# Substitutions in a minibinder against ribonuclease H

The target is ribonuclease H.

Target sequence: MKPHQLFTDGGARGNPGPAGAGAILRAPDGTELEAISAYLGEMTNNQAEYRALLLGLQAAIDNDVRELEVCMDSELIVKQMKGEYKVKNPGMKELYQEAKVLVAKFDVINFTHIRREFNSDADLLVNQAIDAHI

Starting binder sequence: MMQLLKDGFLVVHPMLINRSGGKERIEFLVIDLEKGKVYSVPLPESVDPKKISDEELERYAREVIEKIKKQ

Predicted structure:
């Protein structure tokens, strides 16, 4: 059985700077179940990435998704969520801890690092959110 | 950006969010860190998310937290 897919992206114009989040939830057949675009205000790139991840994970939970592949173009965050890197930054630690709690609600969940060009739909949502509010 | 309250709730600064092409809304997150639940809470459109103080946001959050604790 193929999992649902969640594509997330977060970013700021400056680090820190005006930031946005994008998340797209897709069914195994490719049907888009939810698309999220959010302007987050001022924060770092990594904070925006975690904010996008939280929004996306909650959307999957709200859609009763039990098996999920999470695709992100942030290698750092993928490694942190896989337990390969520690999260020590206080501003990110709480977001990271909550992301792990949400992850525990899935029967099967995998994090996959993808190249930026393969995350263009989520990146567009980020840029749309930022452009609408700066 | 975030306030950790003494009773274990994390209050996250407001965002302007669109879901699946819907109407843009002002929402903030209240996260129950003990139970691992995330609540997305709307704010009135009259609220300026760029100017809301930590104290004002906490006041909104406390109203939601009181309802959560009564469930």
């Amino acid at each position: 059985m193929k999992p649902h897919q969640l594509f997330t992206d977060g970013g700021a114009r400056g680090n820190p700077g005006p930031a946005g989040a994008g998340a797209i939830l897709r069914a195994p057949d490719g049907t888009e179940l939810e698309a999220i675009s959010a302007y987050l205000g001022e924060m770092t790139n990594n904070q925006a990435e975690y904010r996008a991840l939280l929004l996306g994970l909650q959307a999957a939970i709200d859609n009763d998704v039990r098996e999920l592949e999470v695709c992100m173009d942030s290698e750092l965050i993928v490694k942190q969520m896989k337990g390969e890197y520690k999260v020590k930054n206080p501003g990110m630690k709480e977001l990271y801890q909550e992301a792990k709690v949400l992850v525990a609600k899935f029967d099967v969940i995998n994090f996959t690092h993808i190249r930026r060009e393969f995350n263009s739909d989520a990146d567009l949502l980020v840029n749309q959110a930022i452009d609408a509010h700066i | 950006m975030m306030q950790l309250l003494k009773d274990g709730f994390l209050v996250v600064h407001p965002m302007l969010i669109n879901r699946s092409g819907g109407k843009e809304r002002i929402e903030f997150l209240v996260i129950d860190l003990e139970k691992g639940k995330v609540y997305s809470v709307p704010l009135p459109e009259s609220v300026d998310p760029k100017k809301i103080s930590d104290e004002e946001l906490e006041r909104y959050a406390r109203e939601v937290i009181e309802k959560i604790k009564k469930q």

Every structure and every effect on binding described here comes from computation, not measurement.

## Variant 1: methionine 15 to glutamate

Binder Met15, on strand 2, rests against target Leu40 and Leu55. With glutamate there, the design is expected to be a much weaker binder. No reliable pose emerges, probably because a charge is costly to bury between leucines. The starting sequence remains the working design.

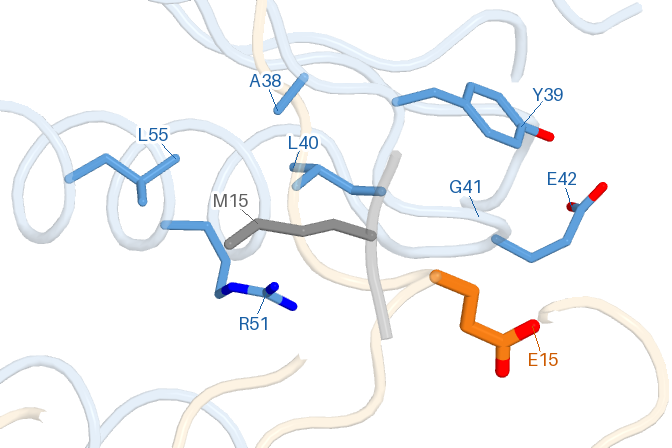
Methionine 15 (gray) to glutamate (orange), overlaid on the earlier pose, with target residues including Leu40, Arg51 and Leu55 in blue. Here and below, any dashes link polar atoms that lie close in one sampled model; some don't hold up in repeat predictions, and the text doesn't count them.

## Variant 2: leucine 4 to serine

Leu4 lies in a binder loop and has no consistent target contact. The predicted effect of serine is strongly negative. The binder can no longer be placed with confidence, which the contacts do not explain.

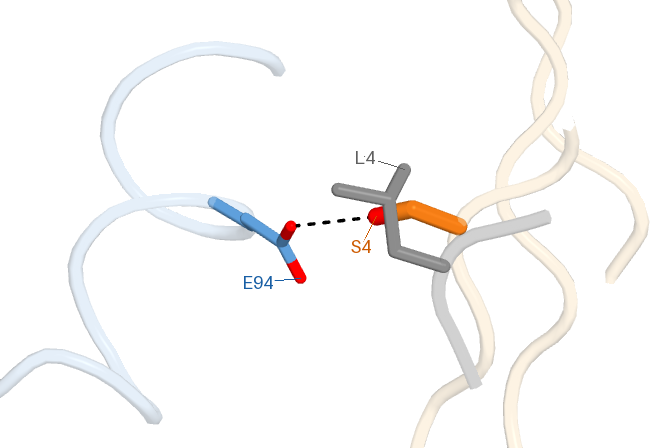
Leucine 4 to serine, near target Glu94.

## Variant 3: leucine 16 to alanine and asparagine 18 to valine

Binder Leu16 and Asn18 pair their backbones with target Tyr39 and Ser37, respectively, and Leu16 also leans on Tyr39 and His133. The variant is computed to be highly unfavorable and yields no dependable pose. The strand pairing may be disturbed, but neither substitution can be singled out.

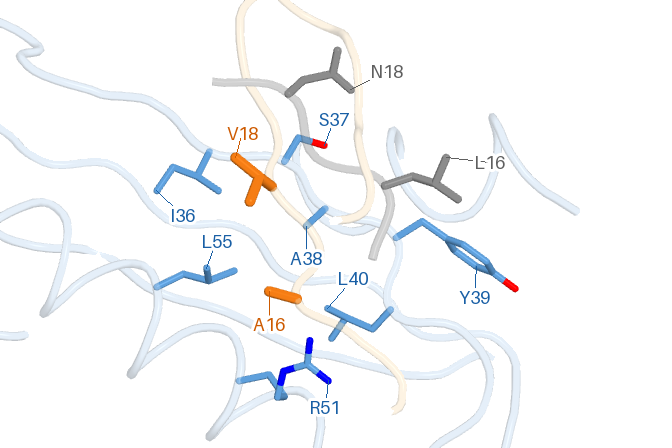
Leucine 16 to alanine and asparagine 18 to valine, overlaid on the earlier pose beside target Ser37 and Tyr39.

## Variant 4: isoleucine 17 to tryptophan

On binder strand 2, Ile17 sits against target Ile36 and Ala38. Tryptophan is expected to make a far weaker binder. The pose becomes uncertain, plausibly because the large indole cannot fit where the strands meet.

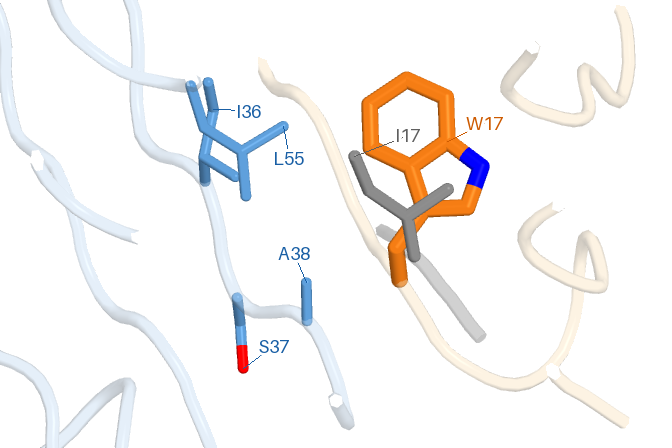
Isoleucine 17 to tryptophan, with target Ile36, Ala38 and Leu55.

## Variant 5: valine 12 to alanine and glutamate 24 to tyrosine

Binder strand residue Val12 touches target Arg51, while loop residue Glu24 hydrogen-bonds to target His133. Together the substitutions have a large negative predicted effect, leaving no trustworthy pose. Reduced packing, loss of the carboxylate, or both could be responsible.

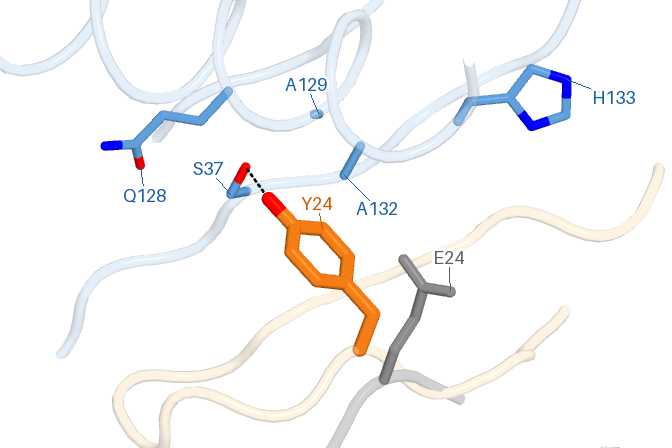
Glutamate 24 to tyrosine, near target Ala132 and His133.

## Variant 6: methionine 15 to glutamate and serine 20 to threonine

Binder Met15 contacts target Leu40 and Leu55, and loop residue Ser20 hydrogen-bonds to the backbone of target Ala35. This pair is computed to be very unfavorable, with no settled pose. Glutamate alone behaves similarly, so little can be learned about threonine.

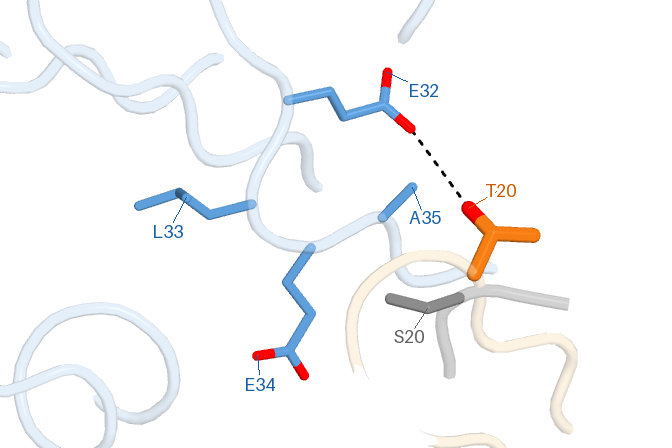
Serine 20 to threonine, beside target Glu34 and Ala35.

## Variant 7: isoleucine 17 to histidine and asparagine 18 to tryptophan

Binder Ile17 meets target Ile36 and Ala38, and its neighbor Asn18 pairs with target Ser37. A much weaker binder is expected, and no convincing complex forms. A polar ring in a nonpolar site, added bulk beside it, or both may disrupt the pairing.

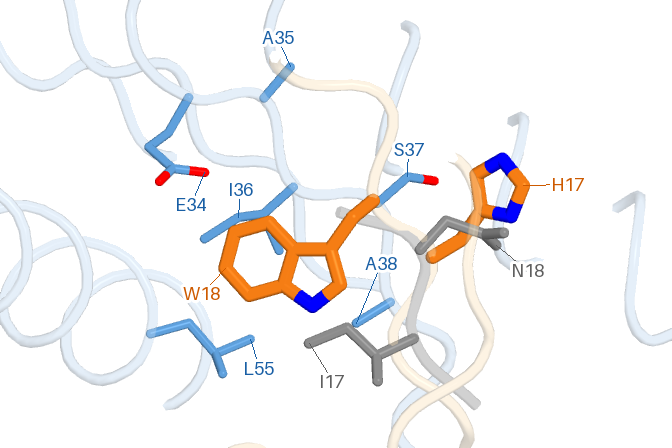
Isoleucine 17 to histidine and asparagine 18 to tryptophan, with target Ile36, Ser37 and Ala38.

## Variant 8: phenylalanine 9 to aspartate

Phe9 occupies a binder loop without lasting target contact. The predicted effect is strongly positive, and this variant becomes the working design.

Asp9 has no regular partner either, but the pose shifts. Binder Lys6 gains a salt bridge to target Glu94, and binder Val11 and His13 settle against target Glu98 and Arg51. Binder Met2, Val12 and Met15 lose target Leu95, Arg51 and Leu40, respectively. The benefit seems indirect: aspartate may favor a loop shape that seats the binder better.

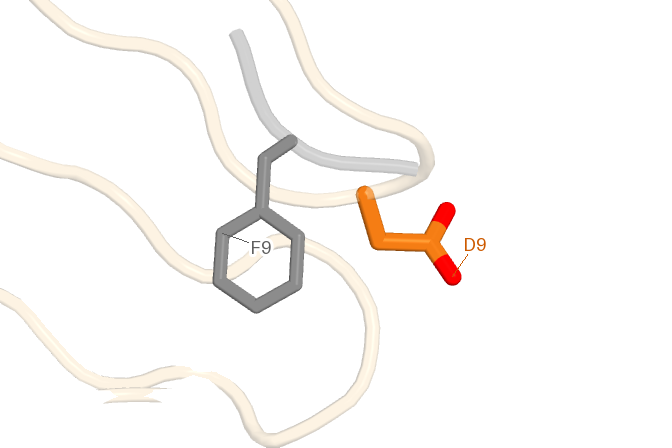
Phenylalanine 9 to aspartate, with no target residue near enough to draw.

## Variant 9: asparagine 18 to tyrosine and aspartate 32 to glycine

Binder Asn18 pairs with target Ser37, while Asp32, on strand 3, grazes target Val101. The combination is computed to be far less favorable than the working design.

Tyr18 keeps the backbone bond and packs against Ser37, and Gly32 still grazes Val101. The pose moves: binder Leu4 and Met15 gain target Arg51 and Leu40, but binder Ile17 leaves target Ile36 and Ala38, and binder Pro14 loses its bond to Arg51. These losses probably outweigh the gains.

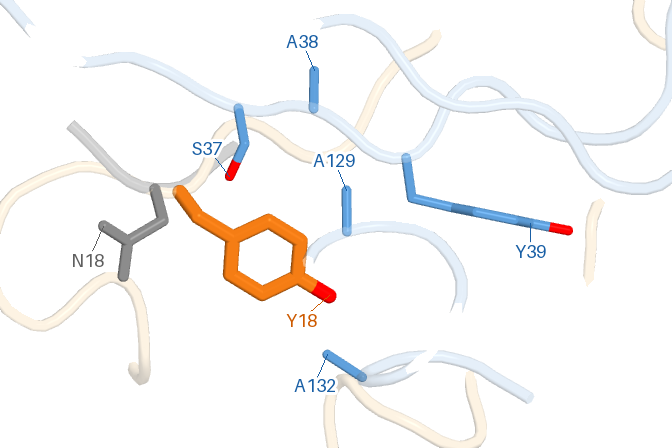
Asparagine 18 to tyrosine, near target Ser37 and Tyr39.

## Variant 10: methionine 15 to phenylalanine and arginine 19 to alanine

Binder Met15 now touches target Ala38 and Leu55. Further along strand 2, Arg19 forms a salt bridge with target Glu34, lies against Ile36 and hydrogen-bonds to Gln58. The predicted effect is about neutral, and the working design stays.

Phe15 additionally reaches target Leu40 and Arg51, whereas Ala19 loses the arginine's contacts and binder Ser20 releases target Ala35. Broader packing may offset the lost polar bonds.

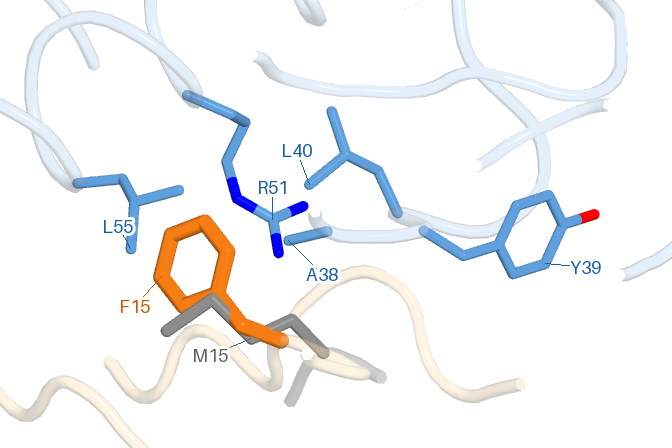
Methionine 15 to phenylalanine, among target Ala38, Leu40, Arg51 and Leu55.

## Variant 11: leucine 4 to histidine and leucine 29 to phenylalanine

Binder Leu4 brushes target Glu94, and Leu29, on strand 3, rests on target Leu54 and Gln58. The variant is expected to be a weaker binder. Both new residues keep those partners, but the salt bridge from binder Arg19 to target Glu34 disappears, which may explain the decline.

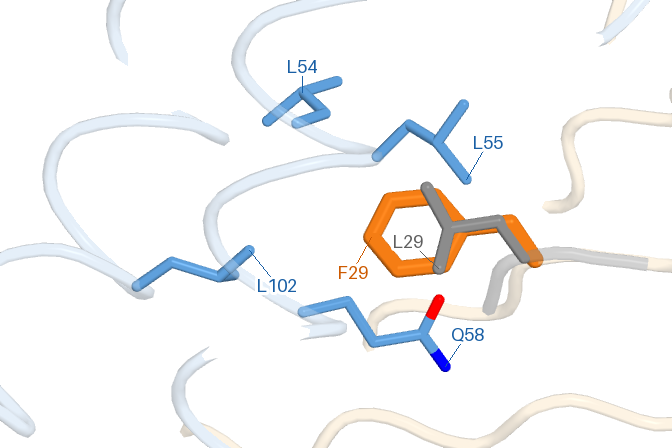
Leucine 29 to phenylalanine, with target Leu54 and Gln58.

## Variant 12: arginine 19 to glutamate and serine 20 to isoleucine

Binder Arg19 engages target Glu34, Ile36 and Gln58, and binder Ser20 bonds to target Ala35. Replacing both is computed to be unfavorable. Neither new residue holds a contact, and binder Ile17 loses target Ile36 and Ala38. Glutamate may be repelled by Glu34, and isoleucine lacks serine's hydrogen-bonding hydroxyl.

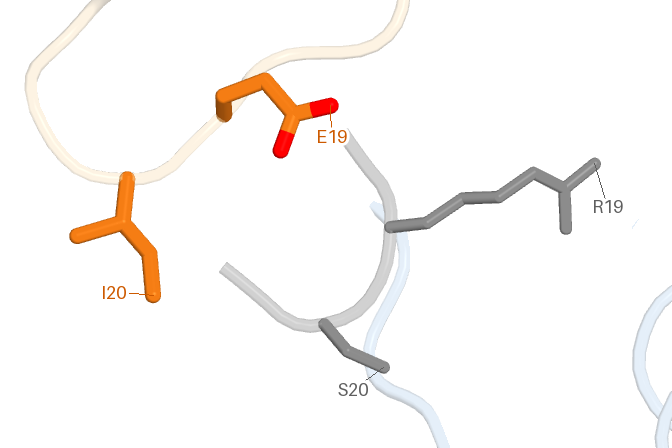
Arginine 19 to glutamate and serine 20 to isoleucine, with the earlier binder overlaid on the new pose.

## Variant 13: leucine 4 to serine and leucine 16 to alanine

Binder Leu4 only skims target Glu94, while binder Leu16 pairs with target Tyr39 and touches His133. This variant is expected to be a stronger binder, and both substitutions join Asp9 in the working design.

Ser4 hydrogen-bonds to target Arg51, and Ala16 retains the backbone pairing. Binder Met1, Glu24 and Lys50 gain contacts with target Leu40, His133 and Ala132, respectively, although binder Lys6 loses its salt bridge. Both substitutions appeared in strongly unfavorable variants of the starting design, so their value probably depends on the pose that came with Asp9, or on each other.

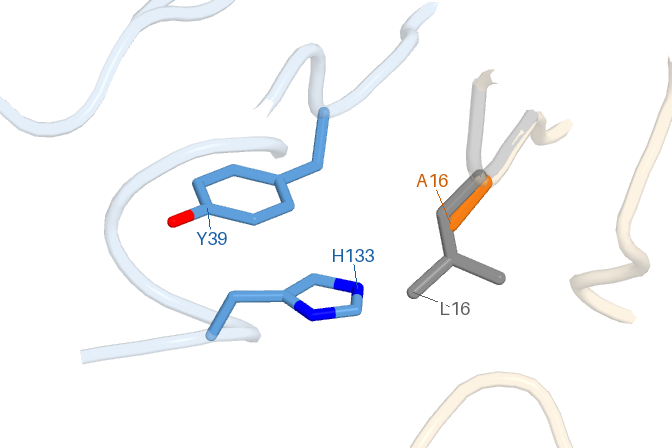
Leucine 16 to alanine, beside target Tyr39 and His133.

## Variant 14: leucine 33 to alanine and lysine 50 to glutamine

In the binder's loops, Leu33 touches target Glu98, and Lys50 bonds to the backbone of target Ala132 while leaning on His133. Predicted binding is essentially unchanged, and neither substitution is kept. Ala33 just reaches target Val101, and Gln50 preserves only the hydrogen bond, suggesting that the lost packing matters little.

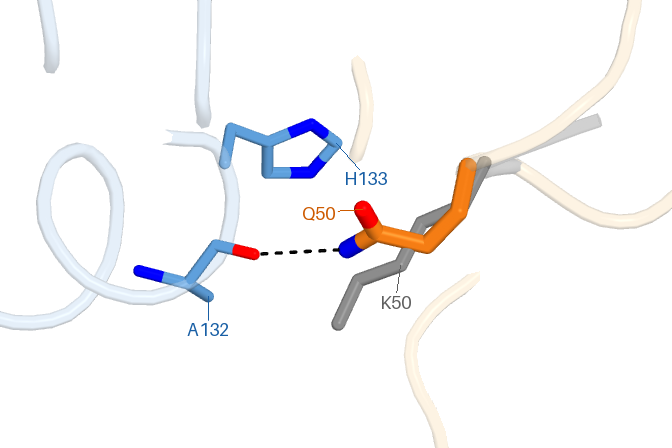
Lysine 50 to glutamine, with target Ala132 and His133.

## Variant 15: isoleucine 31 to valine

From binder strand 3, Ile31 contacts target Leu54, Glu98 and Leu102. Valine is computed to be roughly neutral and is not adopted. It loses only Leu54, while binder Gln3 gains a bond to the backbone of target Glu42. A smaller branched side chain apparently suffices.

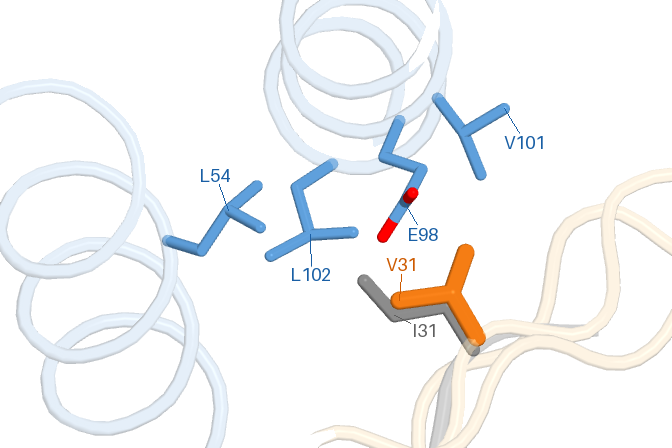
Isoleucine 31 to valine, facing target Leu54, Glu98 and Leu102.

## Variant 16: histidine 13 to threonine and glycine 36 to proline

Binder His13, on strand 2, lies against target Arg51 and Glu98, hydrogen-bonding to the latter. On strand 4, the Gly36 backbone bonds to target Lys105. The predicted effect is sharply negative, with no credible pose. Threonine may be too short to span histidine's partners, and proline may distort the strand.

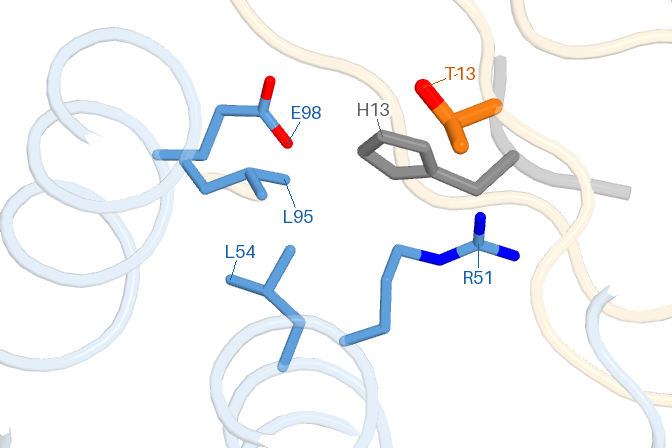
Histidine 13 to threonine, overlaid on the earlier pose near target Arg51 and Glu98.

## Variant 17: histidine 13 to threonine and glutamate 24 to aspartate

Binder His13 spans target Arg51 and Glu98, and binder Glu24 both touches and hydrogen-bonds to target His133. Changing the two is expected to give a far weaker binder.

Thr13 bonds to Arg51 but misses Glu98, and Asp24 has no stable partner. Despite some gains elsewhere, binder Val11 and Pro14 also lose their target contacts. Both replacements may lack the necessary reach, though their effects cannot be separated.

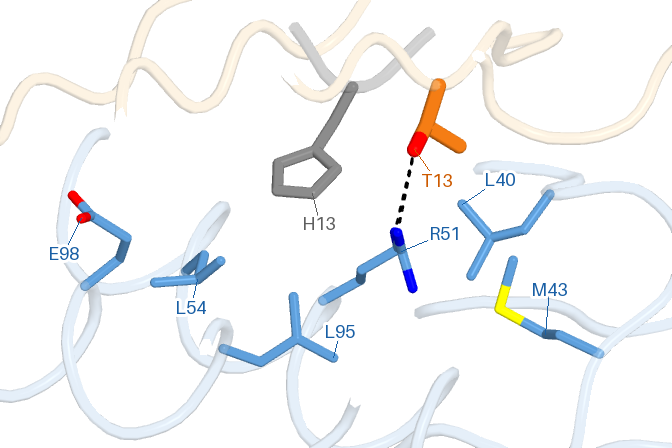
Histidine 13 to threonine, with target Arg51, Leu54 and Glu98.

## Variant 18: methionine 1 to glutamate

The binder's terminal Met1 rests on target Leu40 and Gly41. Glutamate has little predicted effect and is not carried forward. Glu1 lightly touches target Gly41 and Glu42, while binder Met2 moves onto target Tyr39 and Leu40, perhaps compensating.

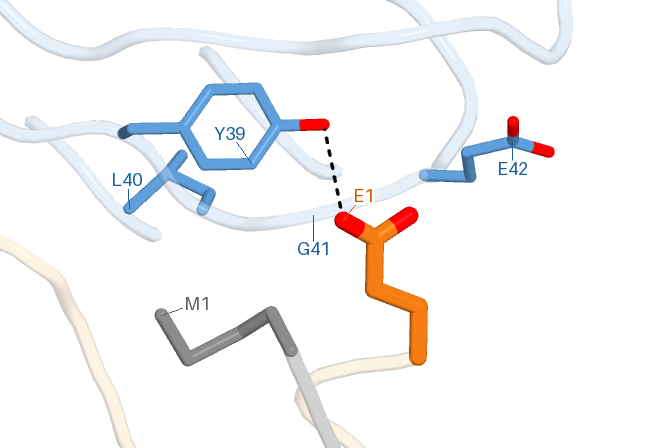
Methionine 1 to glutamate, near target Leu40, Gly41 and Glu42.

## Variant 19: leucine 29 to tyrosine and lysine 50 to tryptophan

Binder Leu29 meets target Leu54 and Gln58, and binder Lys50 engages target Ala132 and His133. The pair is computed to be unfavorable.

Tyr29 adds target Leu102, and Trp50 packs against the lysine's partners without its hydrogen bond. Binder Ile31 loses target Leu54 and Leu102, and binder Ile17 loses target Leu55, suggesting that the tyrosine crowds its neighbors.

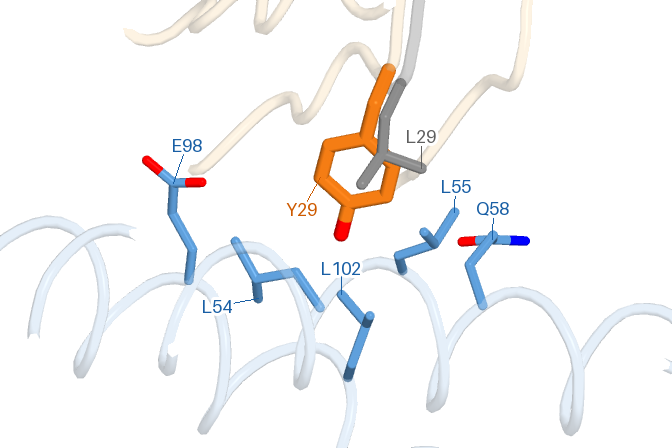
Leucine 29 to tyrosine, among target Leu54, Gln58 and Leu102.

## The final design and what the target wants

The best design is variant 13, which carries leucine 4 to serine, phenylalanine 9 to aspartate and leucine 16 to alanine. It is expected to be a much stronger binder than the starting design, and its interface is predicted with confidence.

Final sequence: MMQSLKDGDLVVHPMAINRSGGKERIEFLVIDLEKGKVYSVPLPESVDPKKISDEELERYAREVIEKIKKQ

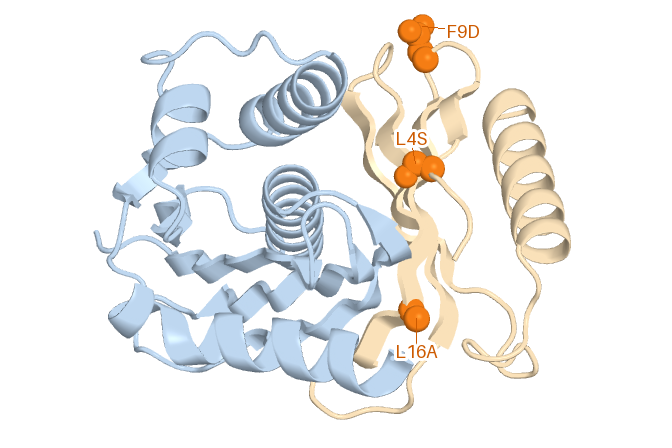
The final complex, with the target pale blue, the binder pale orange and the substituted side chains as orange spheres.

The predictions favor a binder that pairs with the target's strand, using the backbones of positions 16, 18 and 20 against target Tyr39, Ser37 and Ala35. Nonpolar side chains support this pairing: binder Met15 and Ile17 cover target Ile36, Ala38 and Leu55, while binder Leu29, Ile31 and Val38 cover the helical surface around target Leu54, Gln58 and Leu102.

Around this core, they favor polar groups that can reach their partners: binder Ser4 to target Arg51, His13 to target Glu98, Arg19 to target Glu34 and Glu24 to target His133. Aspartate is favored at binder position 9 despite making no steady contact, while positions 1, 31 and 33 tolerate the replacements tried.

The clearest things to avoid, by prediction, are glutamate at binder position 15 and tryptophan at 17. Aromatic rings at 18 or 29, charge reversal at 19, shorter side chains at 13 or 24 and proline at 36 also look unfavorable, though each was tried only alongside another substitution. These preferences depend on context: serine 4 is strongly disfavored in the starting design, yet belongs to the best one.